Scientist: The surface this nanobody covers is mostly one helix and a neighbouring loop on a sensory transduction regulator from Oscillospiraceae, possibly a single domain of that protein.

The target sequence is MLSSTRQFTDAMDNKGIKYEYKGTTDSGKDVVVLRYTCENISTLTLQFFFDEDCKSVAIRMFDLVKFPESKLPTMLAAINQQNARFRFVKFVIDTNDHTVQAEADVAFRSHDVGDICLEYVSRCINICDDAYPELMKALWG

The starting nanobody is QVQLVESGGGLVQVGGSLRLSCVVSGSIDSINIMGWYRQAPGKRREMVADIYSDDSTDYAGSVKGRFTISRDNAKKTSYLQMNNVKPEDTGVYYCRLLMLTPYWGQGTQVTVSS

In silico complex, binder last:
Amino acid sequence: MLSSTRQFTDAMDNKGIKYEYKGTTDSGKDVVVLRYTCENISTLTLQFFFDEDCKSVAIRMFDLVKFPESKLPTMLAAINQQNARFRFVKFVIDTNDHTVQAEADVAFRSHDVGDICLEYVSRCINICDDAYPELMKALWG
Amino acid sequence: QVQLVESGGGLVQVGGSLRLSCVVSGSIDSINIMGWYRQAPGKRREMVADIYSDDSTDYAGSVKGRFTISRDNAKKTSYLQMNNVKPEDTGVYYCRLLMLTPYWGQGTQVTVSS
């Protein structure tokens, strides 16, 4: 377990937050997964990919919305609208499987990796759940 | 036990101003998000404004430039300054505190009259 990962798991343990440590990828990244039931999203999965150098983490929320290929231009416009609305967390389309995902990338400069990551758990939950109704409205309405 | 109490709602004329307050009792984590949500009859509760622990803010597009969220950490209070109100701003306004789980107030009615 990388030192940055341990700081995050220690911070979550201290607050009684449930998570799953998935171990290390072939590229040497540590993976931590959290799941939340939100107001609008029934289950939001947050995946933290800690870089081997302990200087950054990639946070990914895959498969927020799945849409038919014919809706690609509509969904591009919709995510651009949400990206103009929010700081810190951005929406991206995976053109291979026609899904919307959310992404955050955080750099570390101090011993506060745990607190920074906990802050981003809250930001990711908040922004994804606030954007989700508008993404679904664009898809179906 | 965390409790949130809204105040400052009421009747306001189109183009007028109103200030909502939310006082939190109980323990607050230093990492939190305070926010204001609103619900019109027959509609979903929607985000109006959020303020993060570093005092950065996000607004719904329909209120950006007209409403301002702020907080006073010493008083455990958030504020929503509503300026240039429109009929579509009518609804029940809820304050929310997010500390990895949400805590909600009971709501305060805002009615915009012509």

Colleague: Numbering runs sequentially along each chain, with no antibody scheme. All the structures and binding outcomes here are computed, not measured. Each variant is compared with the baseline, the best design so far.

Scientist: The binder's Y52, in CDR2, lies against the target's R123 and hydrogen-bonds to N126. What is the expected effect of Y52H?

Colleague: It is expected to diminish binding, so Y52 stays. The variant has no reliable bound position. Histidine is aromatic and can hydrogen-bond, but it may be too short to stand in for tyrosine.

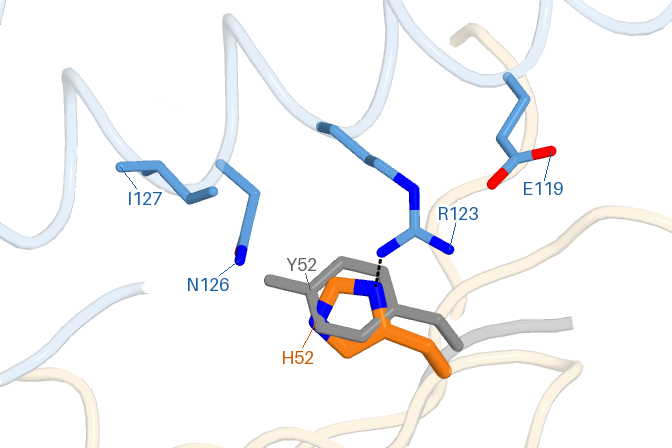
Y52H near the target's E119, R123, N126 and I127, with the old side chain gray, the new one orange and target residues blue. Here and below, any dashes link polar atoms that lie close in one sampled model; only those that persist from model to model count as bonds in the text.

Scientist: L100, in the binder's CDR3, touches the target's I17 and V121. Could L100I weaken the interaction?

Colleague: Unlikely; it is predicted to strengthen it, and becomes the baseline. I100 keeps both contacts, adds the target's Y36 and L118, and hydrogen-bonds to S122 through its backbone. Isoleucine's earlier branch probably fits this hydrophobic patch better. Elsewhere, the binder's D54 and D58 gain salt bridges to the target's R87 and R85, respectively, while binder residues I31 and Y37 lose some contacts.

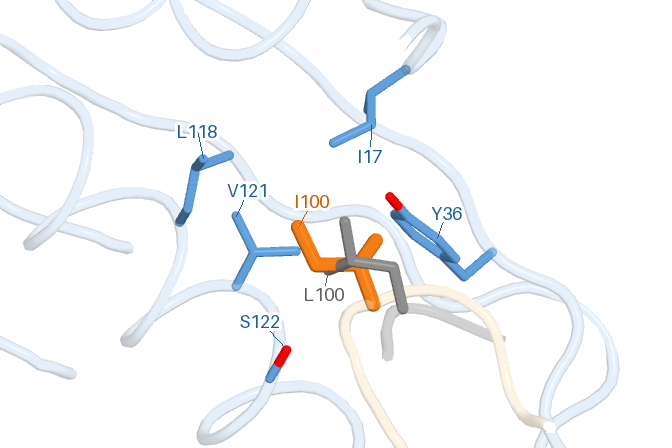
L100I with the target's I17, Y36, L118, V121 and S122.

Scientist: Next door, the binder's T101 has no consistent contact with the target. Does the T101P variant lose affinity?

Colleague: Yes, the predicted loss is large, with no trustworthy binding pose. Contacts don't explain this. Proline restricts the backbone and may distort the loop that presents I100.

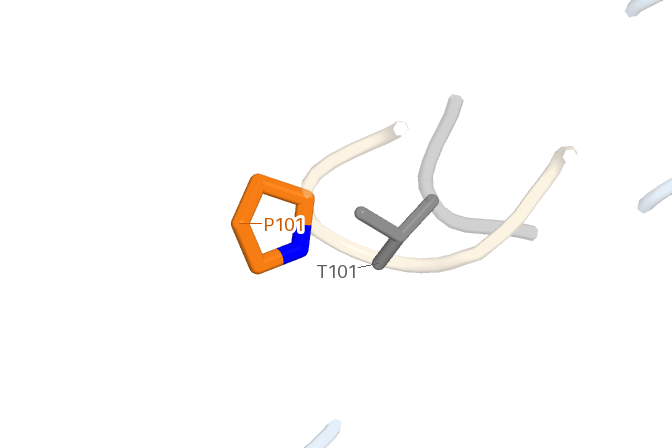
T101P, with no target residue close enough to be drawn.

Scientist: The binder's D54, in CDR2, now forms a salt bridge with the target's R87 and rests on F88. Is binding enhanced by D54S?

Colleague: No, it is predicted to fall sharply, and the complex becomes uncertain. Serine is shorter and uncharged, so the likely cost is the loss of a negative partner for that arginine.

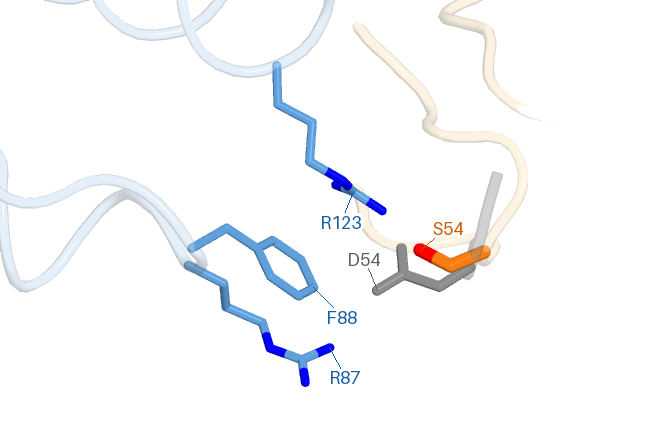
D54S laid onto the earlier design's pose, with the target's R87, F88 and R123.

Scientist: The binder's I100 sits against the target's I17, Y36, L118 and V121. Does I100R bind more tightly or more loosely than the baseline?

Colleague: Far more loosely, by prediction, with no convincing placement on the target. Arginine brings a long, charged side chain to a greasy patch, where it would probably shed water without finding a compensating partner.

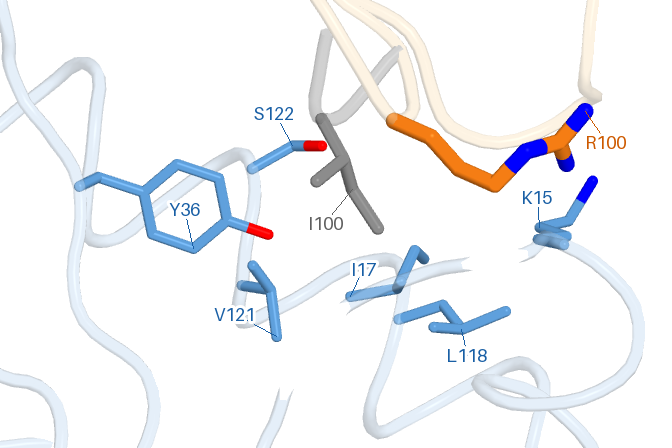
I100R laid onto the earlier design's pose, with the target's K15, I17, Y36, L118, V121 and S122.

Scientist: In this baseline, the binder's Y52 hydrogen-bonds to the target's N126 and touches I127. What should Y52V do?

Colleague: It is expected to diminish binding greatly, leaving no dependable pose. Valine is hydrophobic but short, and its side chain cannot hydrogen-bond. The site seems to need more than a nonpolar filler.

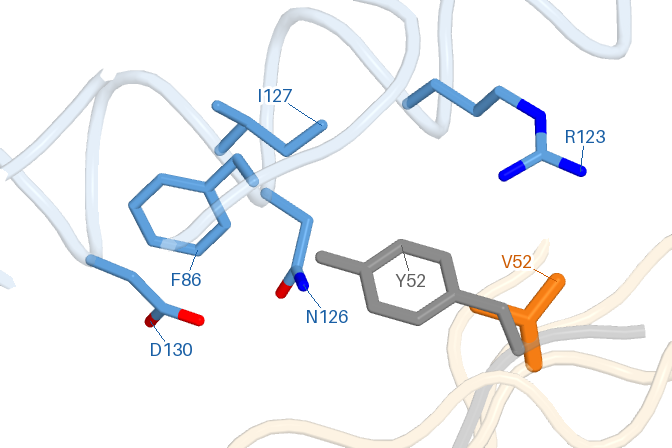
Y52V laid onto the earlier design's pose, with the target's F86, R123, N126, I127 and D130.

Scientist: M99, in the binder's CDR3, only grazes the target's S122. Could M99L weaken the interaction?

Colleague: Unlikely; the prediction is stronger binding, so it joins L100I in the baseline. L99 also just grazes S122, so the contacts offer no explanation. Leucine is less flexible than methionine and might help steady the loop.

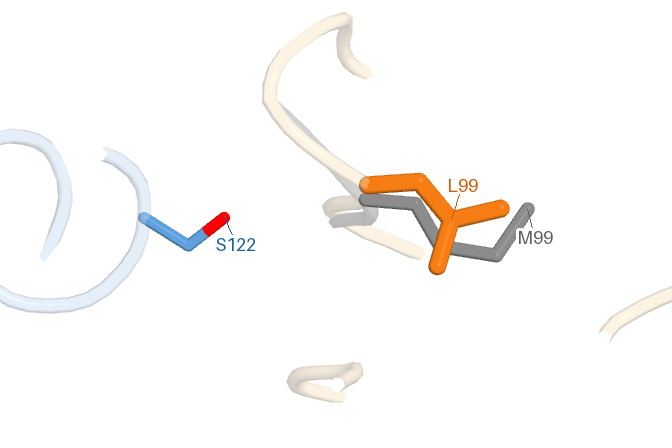
M99L beside the target's S122.

Scientist: The binder's I33, in CDR1, lies on S122 and N126 of the target helix. Does the I33V variant lose affinity?

Colleague: Yes, a great deal in the prediction. V33 hardly reaches either residue. The binder's D29 and I31 gain contacts, but its Y52 leaves the target's I127, and the binder's S53 and D54 lose their bonds to the target's R123 and R87. Removing a single carbon seems to loosen the central fit and shift CDR2.

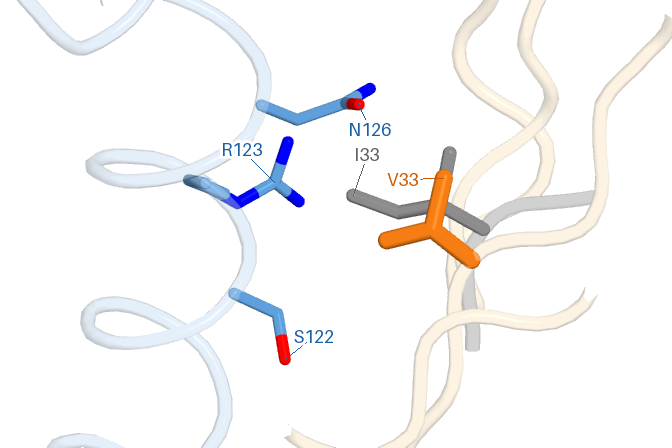
I33V with the target's S122, R123 and N126.

Scientist: L98, in the binder's CDR3, covers the target's S122, I125 and N126. Is binding enhanced by L98H?

Colleague: No, computed binding is much diminished, and no clear pose emerges. A flat, polar ring is probably a poor replacement for leucine's nonpolar branches against this part of the helix.

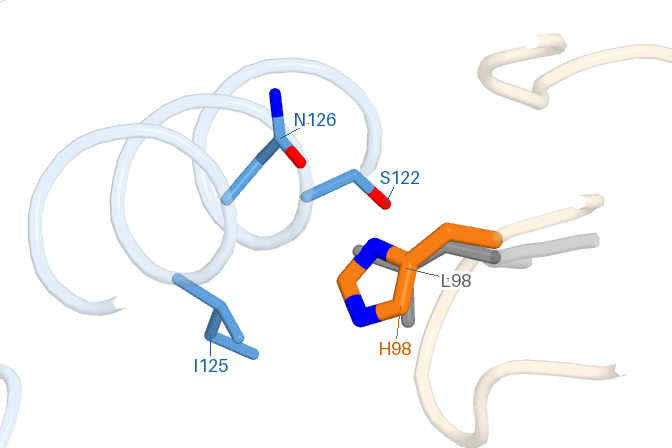
L98H with the target's S122, I125 and N126.

Scientist: The binder's L99 has only that glancing contact with the target's S122. Is L99Q tighter or looser than the baseline?

Colleague: Much looser, as modelled. Q99 brushes S122 just the same. The binder's R44 gains a hydrogen bond to the target's N40, while its S53 loses one to R123 and its D58 stops packing against R85. The local contact doesn't account for the drop; a hydrophobic residue here may support the nanobody's own loop.

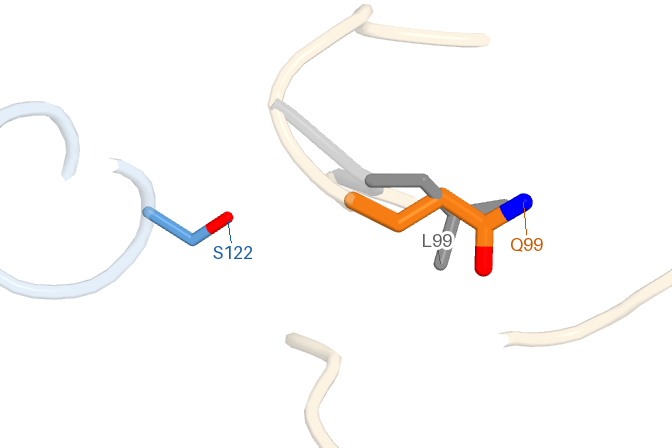
L99Q beside the target's S122.

Scientist: S56, in the binder's CDR2, makes no lasting target contact in this baseline. What is the expected effect of S56Y?

Colleague: It is expected to enhance binding greatly, and is carried forward with L100I and M99L. Y56 hydrogen-bonds to the backbone of the target's R85 and lies against R87. Tyrosine apparently spans a gap that serine cannot, offering both a broad ring for the arginine and a polar tip.

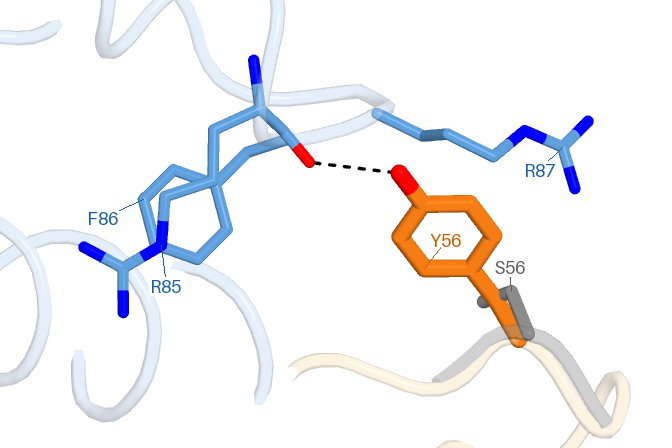
S56Y with the target's R85, F86 and R87.

Scientist: The binder's Y52 still bonds to the target's N126 and contacts I127. Could Y52A weaken the interaction?

Colleague: Yes, it likely weakens it severely, and the modelled placement is unreliable. Alanine removes both ring and hydroxyl, presumably leaving a hole that the new Y56 cannot make up for.

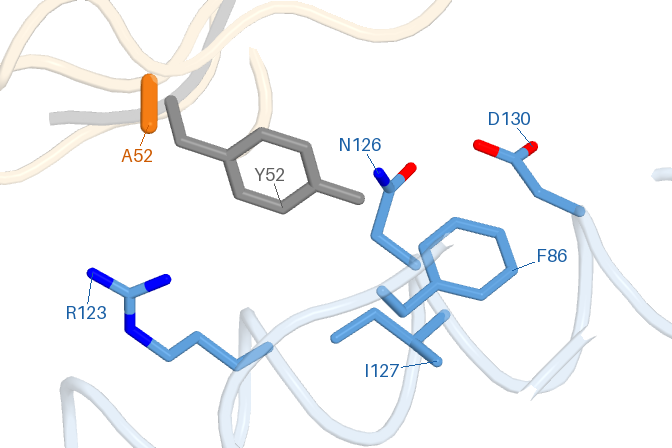
Y52A laid onto the earlier design's pose, with the target's F86, R123, N126, I127 and D130.

Scientist: R96, at the base of the binder's CDR3, hydrogen-bonds to the target's N126. Does the R96P variant lose affinity?

Colleague: Yes, a heavy loss is predicted, without a credible bound arrangement. Proline cannot supply that hydrogen bond and may also disrupt the strand leading into the loop. This substitution cannot separate the two effects.

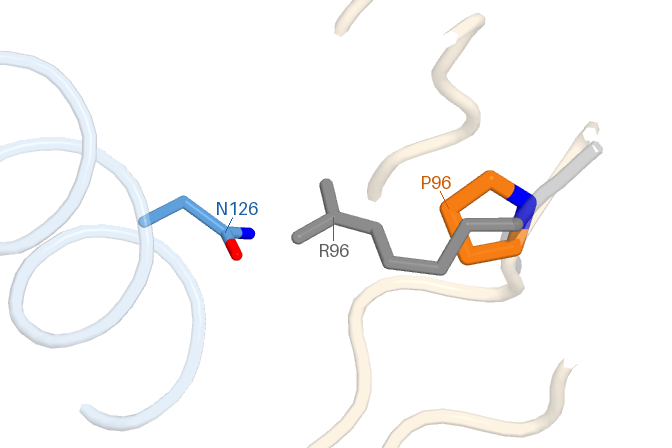
R96P beside the target's N126.

Scientist: The binder's L98 now rests on the target's S122 and N126. Is binding enhanced by L98Y?

Colleague: No, it is predicted to be far weaker, and the pose is in doubt. Tyrosine may be too bulky here. Together with the histidine result, this suggests a snug space that suits an aliphatic side chain better than a ring.

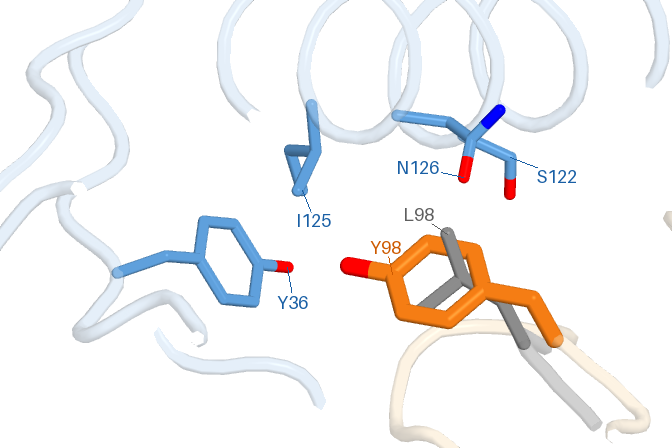
L98Y with the target's Y36, S122, I125 and N126.

Scientist: D58, in the binder's CDR2, packs and forms a salt bridge with the target's R85, but also sits near the negative D130. Does D58Q bind more tightly or more loosely?

Colleague: More loosely, according to the prediction. Q58 hydrogen-bonds to the R85 backbone and touches the target's F86. The binder's Y56 moves its hydrogen bond from the backbone of R85 to that of R87, its Y52 trades I127 for R123, and its D54 loses the R87 salt bridge. The lost charge pairs seem to outweigh any relief from repulsion by D130.

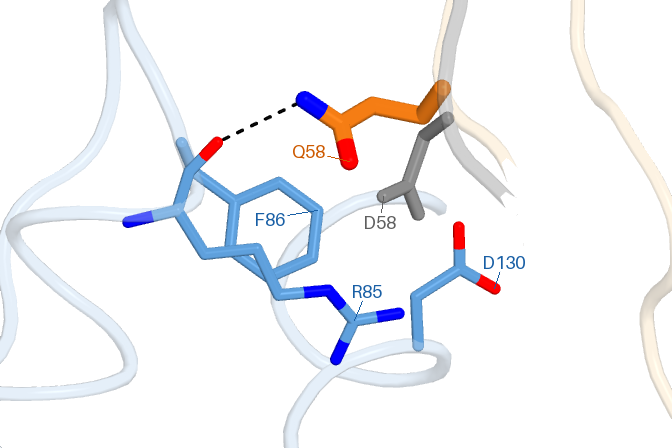
D58Q with the target's R85, F86 and D130.

Scientist: The binder's I31, in CDR1, leans on the target's E119. What do you expect from I31T?

Colleague: Essentially no effect on predicted binding, so the baseline keeps I31. T31 leans on E119 too. Against a charged, probably exposed neighbour, a smaller polar side chain appears to serve about as well.

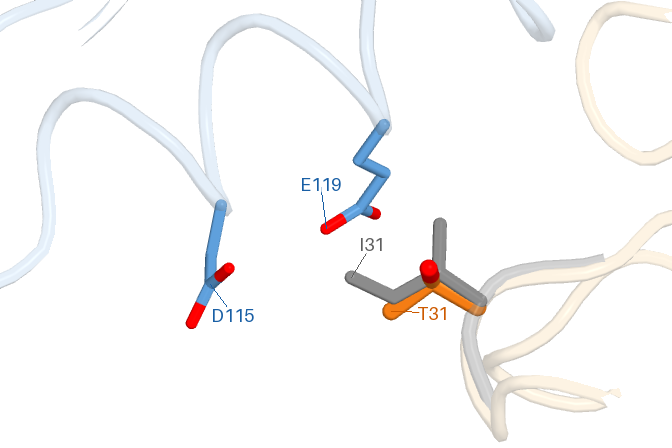
I31T with the target's D115 and E119.

Scientist: The binder's I33 remains against the target's S122 and N126. Could I33T weaken the interaction?

Colleague: Yes, it likely weakens it a great deal. T33 scarcely meets either residue. Other contacts shuffle: the binder's Y37 gains a hydrogen bond to the target's D130, but its Y52 loses I127 and its I100 loses L118. Valine and threonine differ in polarity yet are both shorter than isoleucine, which points to reach as the requirement.

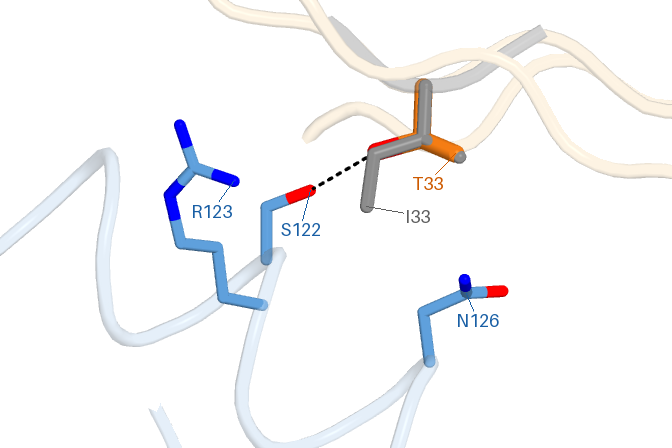
I33T with the target's S122, R123 and N126.

Scientist: With the binder's Y52 bonded to the target's N126 and touching I127, does the Y52R variant lose affinity?

Colleague: Yes, the computed loss is large, and no reliable pose is found. Arginine has length and can donate hydrogen bonds, but lacks the aromatic ring and may be repelled by the target's nearby R123. Tyrosine's combination of size, ring and hydroxyl seems hard to replace.

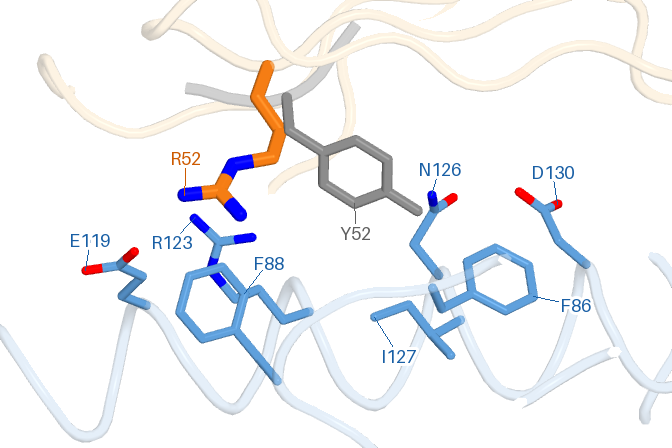
Y52R laid onto the earlier design's pose, with target residues including E119, R123, N126, I127 and D130.

Scientist: Which design comes out best overall?

Colleague: The one carrying L100I, M99L and S56Y. It is predicted to bind far better than the starting nanobody, with a confidently modelled interface.

Its sequence is QVQLVESGGGLVQVGGSLRLSCVVSGSIDSINIMGWYRQAPGKRREMVADIYSDDYTDYAGSVKGRFTISRDNAKKTSYLQMNNVKPEDTGVYYCRLLLITPYWGQGTQVTVSS

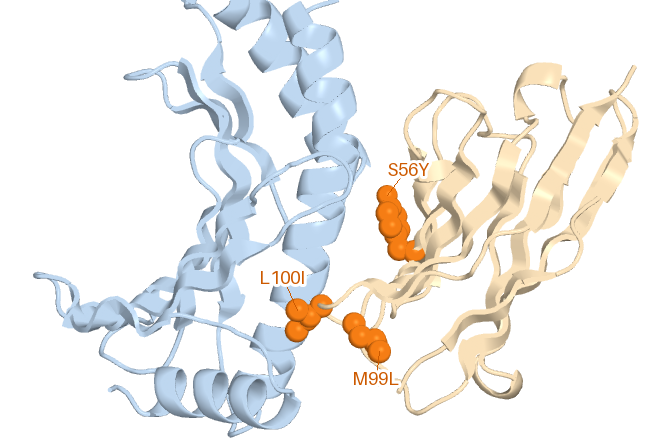
The whole final complex, with the target pale blue, the binder pale orange and side chains that differ from the start as orange spheres.

Scientist: So what does this target want from a binder?

Colleague: The predictions favor a close fit along the helix around the target's S122 and N126. On the binder, that means isoleucine at 33, leucine at 98 and tyrosine at 52, with R96 also hydrogen-bonding to N126. The target's hydrophobic patch of I17, L118 and V121 is best served, among the residues tried, by isoleucine at binder position 100. Leucine is favored at 99, although it makes little direct contact.

The target's arginines R85, R87 and R123 favor negative partners, supplied by the binder's D54 and D58, and tyrosine at binder position 56 adds packing and a hydrogen bond to the target's backbone. Binder position 31 accepts either isoleucine or threonine.

The changes the predictions disfavor in the binder are shortening residue 33, replacing Y52, neutralizing D54 or D58, and putting a ring at 98, glutamine at 99, a positive charge at 100, or proline at 96 or 101.